# Side-chain edits in a minibinder against an archaeal bis(5'-nucleosyl)-tetraphosphatase

## The covered surface

The surface that the binder covers is made of strands, loops and the start of a helix, with exposed tyrosines lying among arginines and lysines. It belongs to an archaeal asymmetrical bis(5'-nucleosyl)-tetraphosphatase, and the binder is a helical protein of 89 residues. Nothing here is measured: structures and effects on binding are all computational predictions.

Target sequence: MVDERSAGAVVFIMSSNGSGKPEYLLLHYTAGHWDFPKGNIEAGETEKEAAAREIREETGIADVEFVEGFRQIISYRYRKARRLVNKEVVLFLARTKTRDVTISHEHIGFAWKDYDEAMKQLTYKNAKSLLEAAAQFMMKKEKQQAA

Starting binder sequence: MTKEEKEKLREKLRESIKKTIEKYKNTKDIKGFDRDAHKNLLEIVKKYDFLDDFMVFVFGPGGLESAKLYYEDPEEFLEAVDEFFELQD

Predicted starting complex, target first:
């Protein structure tokens, strides 16, 4: 049984010099960890509507384009005032052309990092695994387009 | 993980929590408390396969909701750690 659902995305921007290398947006949360933008799905929203809204609210980025075919689910359980909550987070892959970020008060910073630096910076294994999946997915699409 | 190893780890986590609670007692610094609590527990559990499960179980999806609860009621914080290990069996 799923008690709560959230949506978010791995947000990336292509290098400004045209090298074709993506940089990934990481948020520095007030608790000190680094993760991707995400938040609760509100009544009446699709998963992508919620992801886009949360990205806009947390970062100011309003021009995301979701990469078709990438959808990952992270499930976990957490304790909330002696209750156990089963939570599901749906993560997409989103392209932006906007590098300028305005963080919310829930965060203390942000960074655009290439794959290797993002893997070093991300705090949790699930976030690292998500980034790996996103990068592999993009490389797979590049090979299909080049072939 | 053996029962003895779990108990030693649980006690180490509880002692870390008690130290963090004492450091921030009467400060009303919820953000500092949250940051140190996360940092100290993460350092202890980062080598285990259940790292992610533990951190999200205790602290939830983010924000200051858990931190406010734990600051106002430190027994909730200790109980969250205890319950995590009880549910692993």
């Amino acid at each position: 049984m799923v008690d709560e659902r959230s949506a978010g995305a791995v947000v990336f921007i292509m290098s400004s010099n045209g090298s074709g290398k993506p940089e990934y947006l990481l948020l520095h949360y007030t608790a000190g960890h680094w993760d991707f933008p995400k938040g609760n799905i509100e009544a009446g929203e699709t998963e992508k509507e919620a992801a886009a809204r949360e990205i806009r609210e947390e970062t100011g980025i309003a021009d995301v384009e979701f990469v078709e075919g990438f959808r990952q689910i992270i499930s976990y359980r957490y304790r909330k005032a002696r209750r156990l909550v089963n939570k599901e987070v749906v993560l997409f892959l989103a392209r932006t052309k906007t590098r300028d970020v305005t963080i919310s008060h829930e965060h203390i910073g942000f960074a655009w990092k290439d794959y290797d630096e993002a893997m070093k910076q991300l705090t949790y294994k699930n976030a690292k695994s998500l980034l790996e999946a996103a990068a592999q997915f993009m490389m797979k699409k590049e090979k299909q387009q080049a072939a | 993980m053996t029962k003895e190893e779990k108990e030693k780890l649980r006690e180490k986590l509880r002692e870390s929590i008690k130290k963090t609670i004492e450091k921030y007692k009467n400060t009303k610094d919820i953000k500092g408390f949250d940051r140190d609590a996360h940092k100290n527990l993460l350092e202890i559990v980062k080598k285990y396969d259940f790292l992610d499960d533990f951190m999200v179980f205790v602290f939830g999806p983010g924000g200051l909701e858990s931190a406010k609860l734990y600051y106002e009621d430190p027994e909730e914080f200790l109980e969250a750690v205890d319950e995590f290990f009880e549910l692993q069996d």

At the outset, the binder's helix 2 rests against target Ala31 and Thr123. Helix 3 runs from target Tyr124, Lys125 and Asn126 across to Tyr76, Tyr78 and Arg79, and helix 5 presents glutamates to target Arg79 and Arg82. Each design makes one binder edit to the incumbent, the best design so far, and is compared with it.

## Helix 2, helix 5 and the loop after helix 3

Asp34→Phe, in helix 2, is predicted to stabilize the complex. The aspartate only grazes target Ala31, whereas the ring packs against both Thr30 and Ala31, whose methyl groups probably suit a nonpolar partner better than a carboxylate. Binder His38 also gains packing on target His33 and a hydrogen bond to Tyr124, although binder Tyr48 and Asp49 release target Lys125. This design becomes the incumbent.

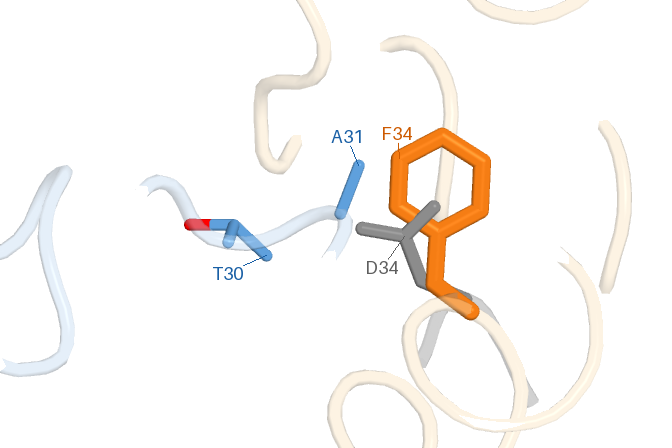
Asp34→Phe beside target Thr30 and Ala31, with the old side chain in gray, the new one in orange and target residues in blue. Only one of the repeated predictions is pictured each time, with dashes for its possible hydrogen bonds; a bond that most other predictions lack is treated as absent in the text.

With Ala80→Glu, in helix 5, predicted affinity is lower. The alanine scarcely reaches target Arg79, while the glutamate packs on it and forms a salt bridge. However, binder Phe57 and Glu76 lose their backbone-mediated hydrogen bonds to that arginine, so the new ion pair may come at the expense of the existing fit. Ala80 stays.

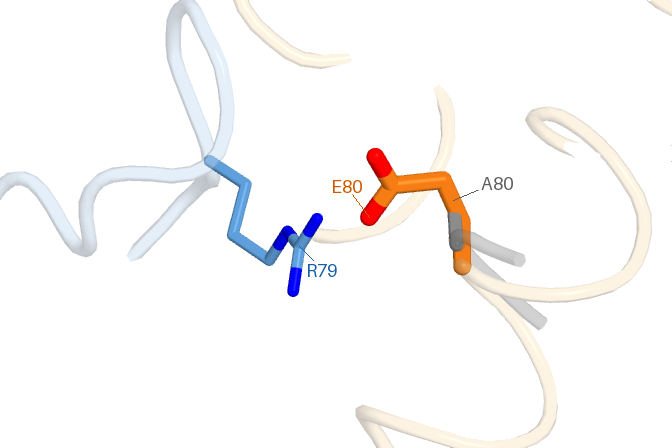
Ala80→Glu with target Arg79.

Gly60→Tyr, in the loop after helix 3, is predicted to be damaging. The ring turns a glancing contact with target Tyr78 into real packing, but binder Val56 leaves target Tyr124 and binder Leu69 leaves Ala81. The loop may depend on glycine's conformational freedom, and the edit is dropped.

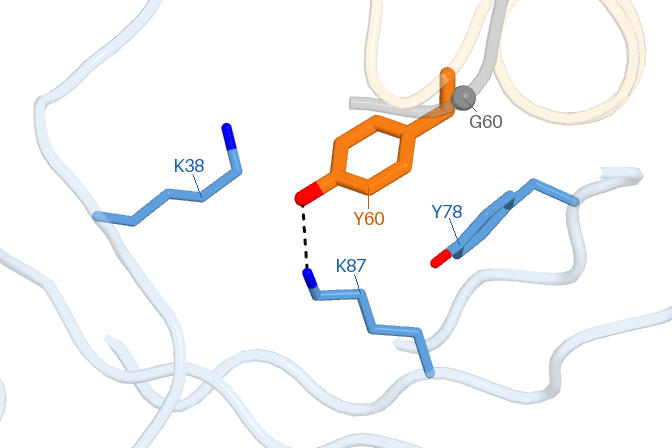
Gly60→Tyr among target Lys38, Tyr78 and Lys87.

Gly62→Asn, in the same loop, leaves predicted affinity about the same. The glycine's main-chain hydrogen bond to target Ala31 disappears, and the asparagine merely brushes Tyr29 and His33. Binder Tyr48 regains its bond to target Lys125, which may compensate, while binder Leu69 and Glu83 lose some packing. The incumbent is unchanged.

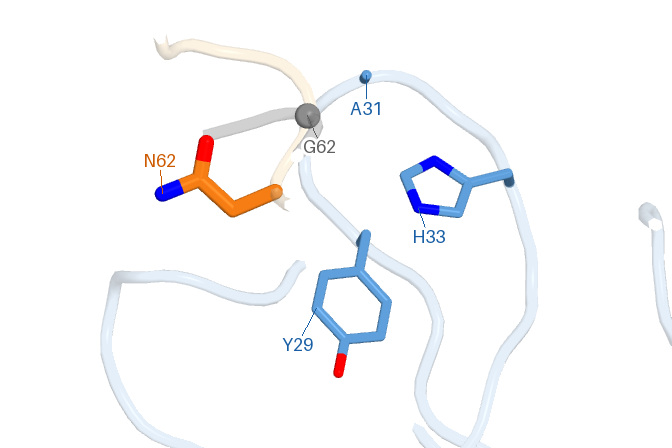
Gly62→Asn near target Tyr29, Ala31 and His33.

## Around target Tyr78 and Arg79

The design carrying Glu76→Gln, in helix 5, is more likely to bind, by the model. The amide gives up the salt bridges to target Arg79 and Arg82 but preserves the backbone hydrogen bond to Arg79 and the packing on Arg82. The contacts alone do not explain the gain. Because binder Glu79 and Glu83 already supply negative charge here, another carboxylate may add more repulsion and desolvation cost than attraction. Gln76 is carried forward.

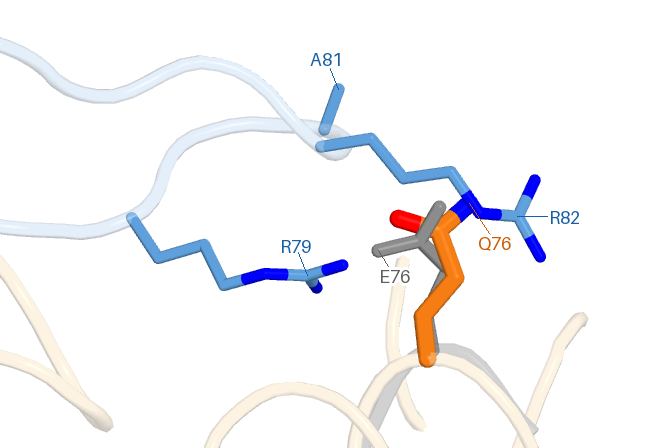
Glu76→Gln with target Arg79, Ala81 and Arg82.

Phe57→Asp, in helix 3, is predicted to destabilize the complex severely. The phenylalanine packs against target Tyr78, Arg79 and Leu84, and the aspartate trades all of this for salt bridges to Arg77 and Arg79, retaining the main-chain bond to Arg79. Binder Gln76 and Glu79 also lose polar contacts with that arginine. Exposed ion pairs appear to be a poor substitute for buried nonpolar surface, so Phe57 remains.

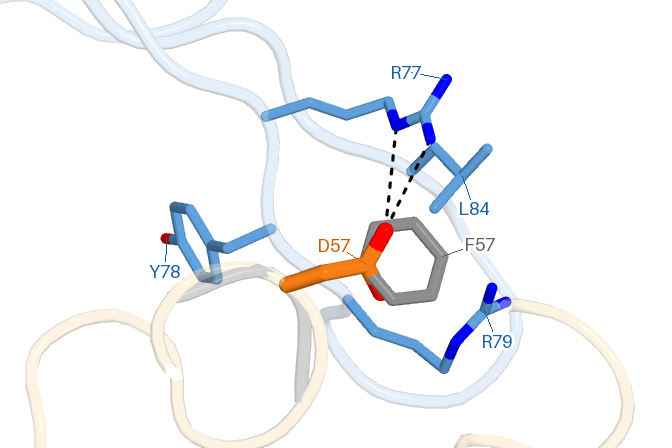
Phe57→Asp among target Arg77, Tyr78, Arg79 and Leu84.

Predicted affinity is lower after Pro61→Trp, in the loop beside the target's tyrosines. Proline packs on target Tyr78, but the indole only skims Tyr29, His33 and Lys87. Binder Phe34 slips off target Thr30, and binder Gly62 loses its bond to Ala31. The ring may be too bulky to settle here without moving its neighbours, and it is not kept.

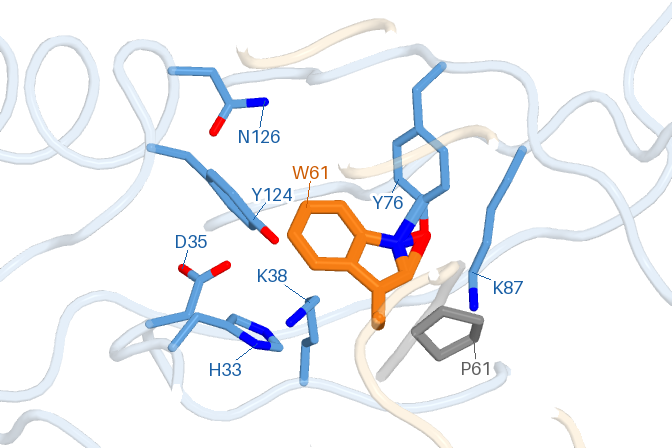
Pro61→Trp with target His33, Lys38, Tyr76, Lys87 and Tyr124.

Phe57→Tyr makes the design less likely to bind, by the model. Tyrosine preserves the phenylalanine's contacts and adds packing on target Arg77, while binder Gln76 gains a hydrogen bond to Arg79. Only the packing of binder Leu87 on target Leu84 is lost, so the contacts offer little explanation. A hydroxyl may be unwelcome at this site, which would fit the aspartate result. The incumbent stands.

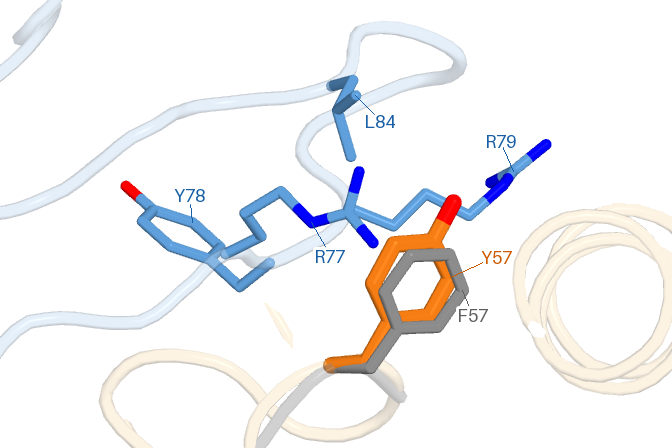
Phe57→Tyr against target Arg77, Tyr78, Arg79 and Leu84.

## The Tyr124 and Thr30 patches

Val56→Leu, in helix 3, is predicted to be advantageous. In the incumbent, valine packs on target Tyr76, its contact with Tyr124 having come and gone between designs. Leucine packs on both rings. Its extra reach probably fills the space between them, and it also suits a helix better than the β-branched valine. The leucine design takes over as incumbent.

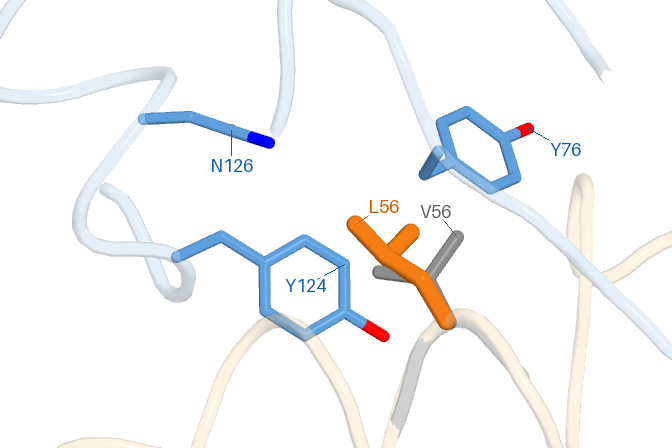
Val56→Leu with target Tyr76, Tyr124 and Asn126.

Phe34→Tyr is predicted to be tolerated, with no clear gain or loss. The ring still packs on target Ala31, though no longer on Thr30. Covering Ala31 may therefore be the main role of this helix 2 position, and the hydroxyl finds no partner on the target. Phe34 is retained.

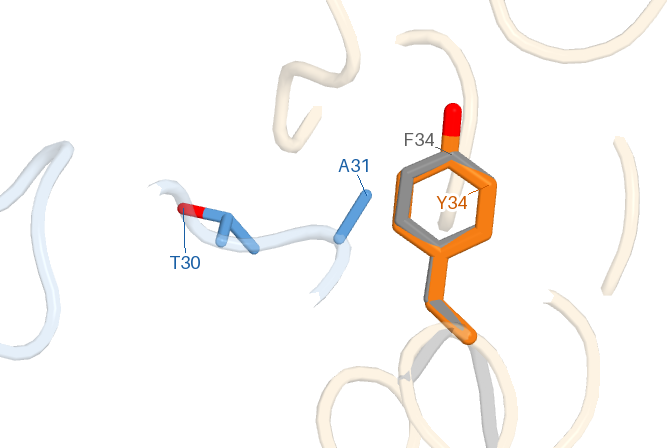
Phe34→Tyr beside target Thr30 and Ala31.

The charge reversal Lys31→Glu, also in helix 2, has little effect on predicted affinity. Lysine lies at the fringe of target Thr30 and His105, while glutamate packs on Thr30, as binder Leu64 now does too. Neither charge forms a salt bridge with the target, which may explain the indifference. The edit is not adopted.

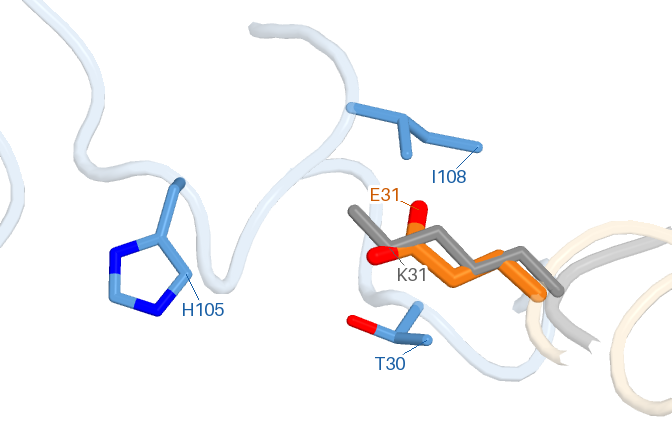
Lys31→Glu near target Thr30, His105 and Ile108.

Asp52→Glu, in helix 3, is predicted to be neutral. Both acids pack on target Tyr124 and Lys125 and hydrogen-bond to the backbone of Lys125 and Asn126. Those residues begin a helix, where free amide groups welcome a carboxylate, apparently at either length. Binder Lys31 and His38 gain bonds to the target backbone and His38 leaves target His33, with no clear net effect. Asp52 stays.

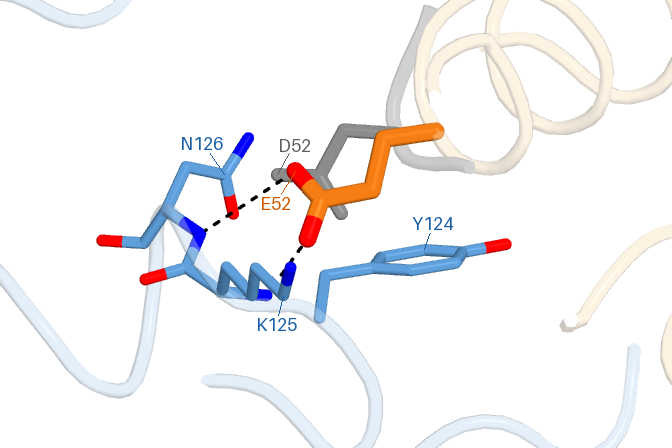
Asp52→Glu at target Tyr124, Lys125 and Asn126.

One helical turn along, Met55→Trp gives a much lower predicted affinity. Like methionine, tryptophan packs on target Tyr124, and it even adds a hydrogen bond to it. Yet binder Leu56 loses that tyrosine, Gly62 loses its bond to target Ala31, and Glu83 stops packing on target Arg79. Such scattered losses suggest that the rigid indole props the surfaces apart where flexible methionine fits. The incumbent keeps Met55.

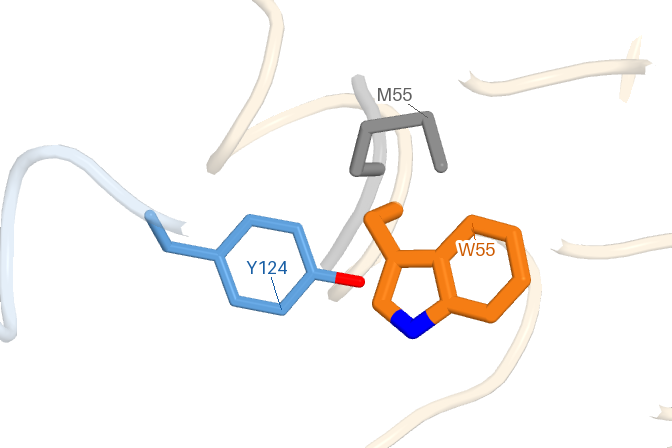
Met55→Trp against target Tyr124.

## Helix 2 beside target Gly32

By the model, Arg35→Phe leaves the design about as likely to bind. Arginine packs on target Ala31 and Gly32, and the ring shifts to Gly32 and Ile108. Binder Lys31 gains packing on target Thr30, and binder His38 bonds to the Ala31 backbone. One modest patch of contact seems to replace another, and the incumbent holds.

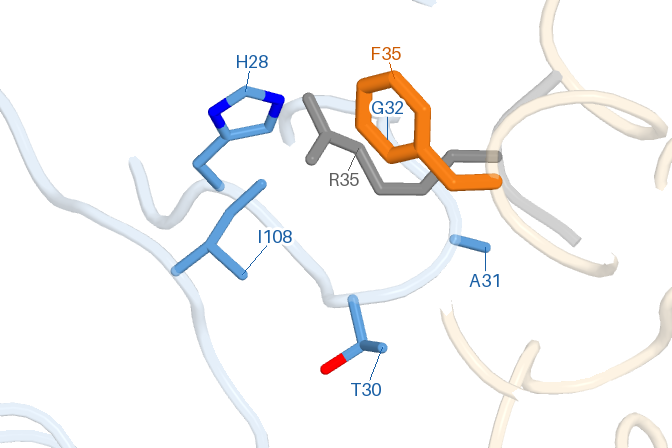
Arg35→Phe among target Thr30, Ala31, Gly32 and Ile108.

Arg35→Gln is predicted to be tolerated without improving the complex. Glutamine keeps the packing on target Ala31 and exchanges the Gly32 contact for a hydrogen bond to the Thr30 backbone. Since charged, aromatic and neutral polar side chains fare alike, this position probably contributes little that is specific. Arg35 remains.

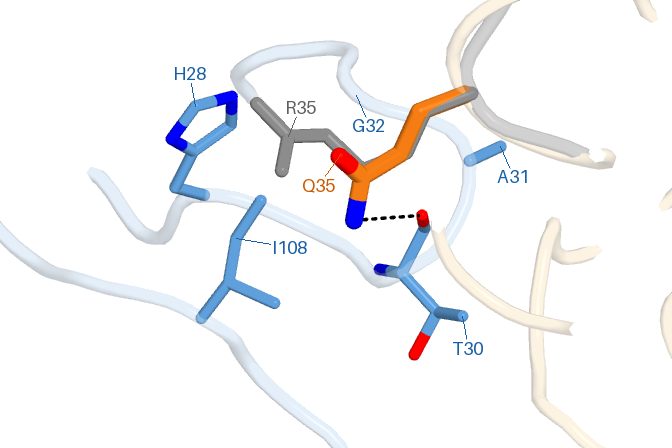
Arg35→Gln among target Thr30, Ala31, Gly32 and Ile108.

## Helix 3 beside target Lys125

Asp52→Lys is predicted to be highly damaging. The aspartate's packing and its hydrogen bonds to the backbone of target Lys125 and Asn126 vanish, leaving only a faint contact with Lys125. Binder Arg35 also leaves target Ala31. Unlike either acid, lysine cannot accept hydrogen bonds from these amides, and it probably suffers repulsion from Lys125 and the positive end of the helix. The edit is discarded.

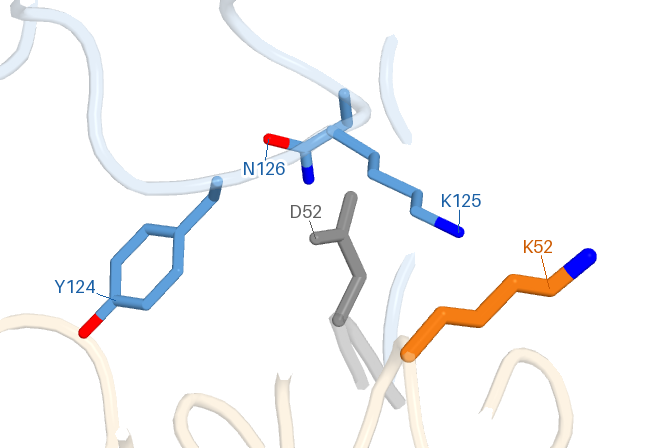
Asp52→Lys at target Tyr124, Lys125 and Asn126.

The neighbouring edit Leu51→Gln is predicted to destabilize the complex. Leucine makes only marginal contact with target Tyr124, whereas glutamine packs on Lys125. Binder Lys31 gains contact with target Thr30, but Leu56 loses target Tyr124 and Gly62 loses its bond to Ala31. The leucine may matter mostly for holding helix 3 in place within the binder, and it is kept.

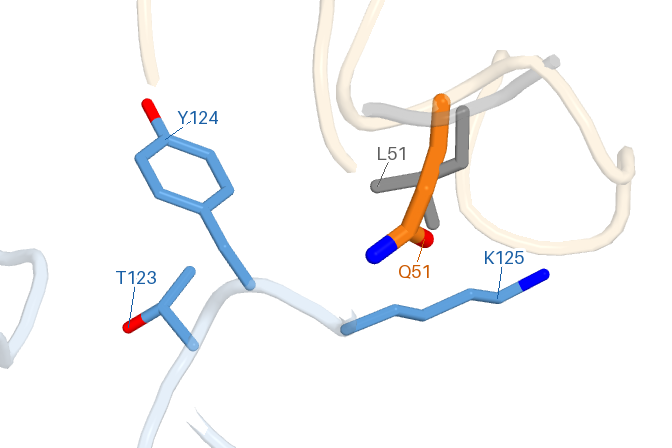
Leu51→Gln near target Thr123, Tyr124 and Lys125.

## The loop and helix 4

Predicted affinity hardly changes with Pro61→Ile. The loop residue leaves target Tyr78, packs instead on Tyr29 and Lys38, and makes a backbone hydrogen bond to His33. Binder His38 and Glu83 gain packing on target Tyr124 and Leu84, respectively. Isoleucine seems compact enough to find an alternative fit that tryptophan cannot. With no clear benefit, Pro61 stays.

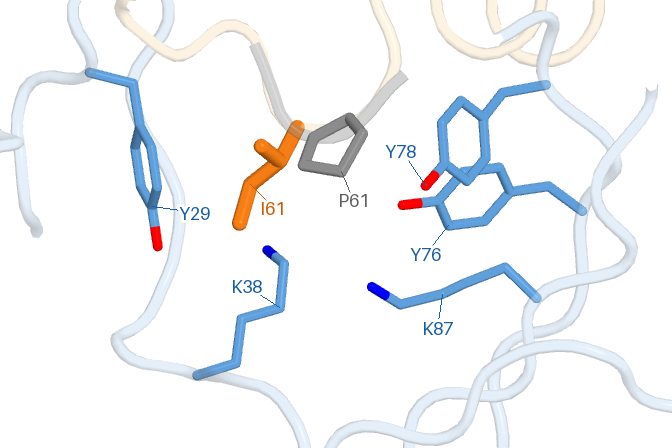
Pro61→Ile among target Tyr29, Lys38, Tyr76, Tyr78 and Lys87.

Glu65→Gln, in helix 4, is predicted to neither stabilize nor destabilize the complex appreciably. Glutamate only just reaches target Lys80, and glutamine has no persistent contact with the target. The charge is probably too peripheral to matter, and the incumbent is unchanged.

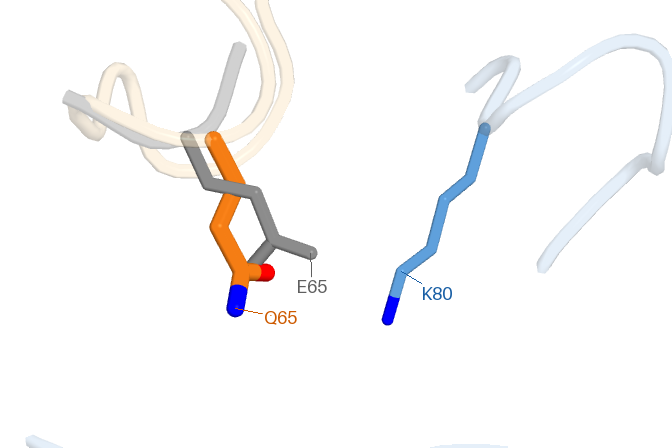
Glu65→Gln near target Lys80.

## The whole interface

The best design combines Asp34→Phe, Glu76→Gln and Val56→Leu. Its predicted affinity is much higher than that of the starting binder, and its interface is modelled with confidence.

Final binder sequence: MTKEEKEKLREKLRESIKKTIEKYKNTKDIKGFFRDAHKNLLEIVKKYDFLDDFMLFVFGPGGLESAKLYYEDPEQFLEAVDEFFELQD

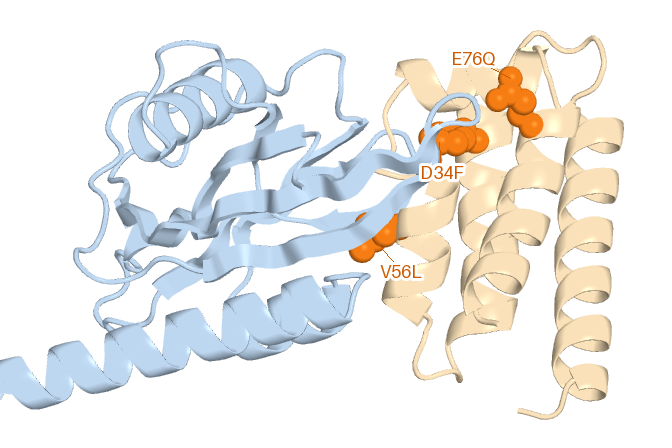
The whole final complex, with the target in pale blue, the binder in pale orange and the side chains that differ from the start as orange spheres.

The predictions favor an interface carried by the binder's helix 3. Position 52 needs a carboxylate, aspartate or glutamate, facing the backbone of target Lys125 and Asn126. Methionine at 55 and leucine at 56 cover target Tyr124, with the leucine also spanning to Tyr76. Phenylalanine is preferred at 57, against target Tyr78, Arg79 and Leu84, and leucine at the supporting position 51.

Around this core, the predictions favor an aromatic ring at binder position 34 over target Ala31, and glutamine rather than glutamate at 76 beside target Arg79 and Arg82. The loop does well with glycine at 60 and proline or isoleucine at 61. Binder positions 31, 35, 62 and 65 accept the substitutions tried.

The features to avoid, on these predictions, are a positive charge at binder position 52, polar groups at 51 or 57, bulky rings at 55, 60 or 61, and a further acid at 80. Although this target surface is rich in basic residues, the modelled complexes gain more from well-fitted nonpolar side chains and preserved hydrogen bonds at the helix start than from added salt bridges.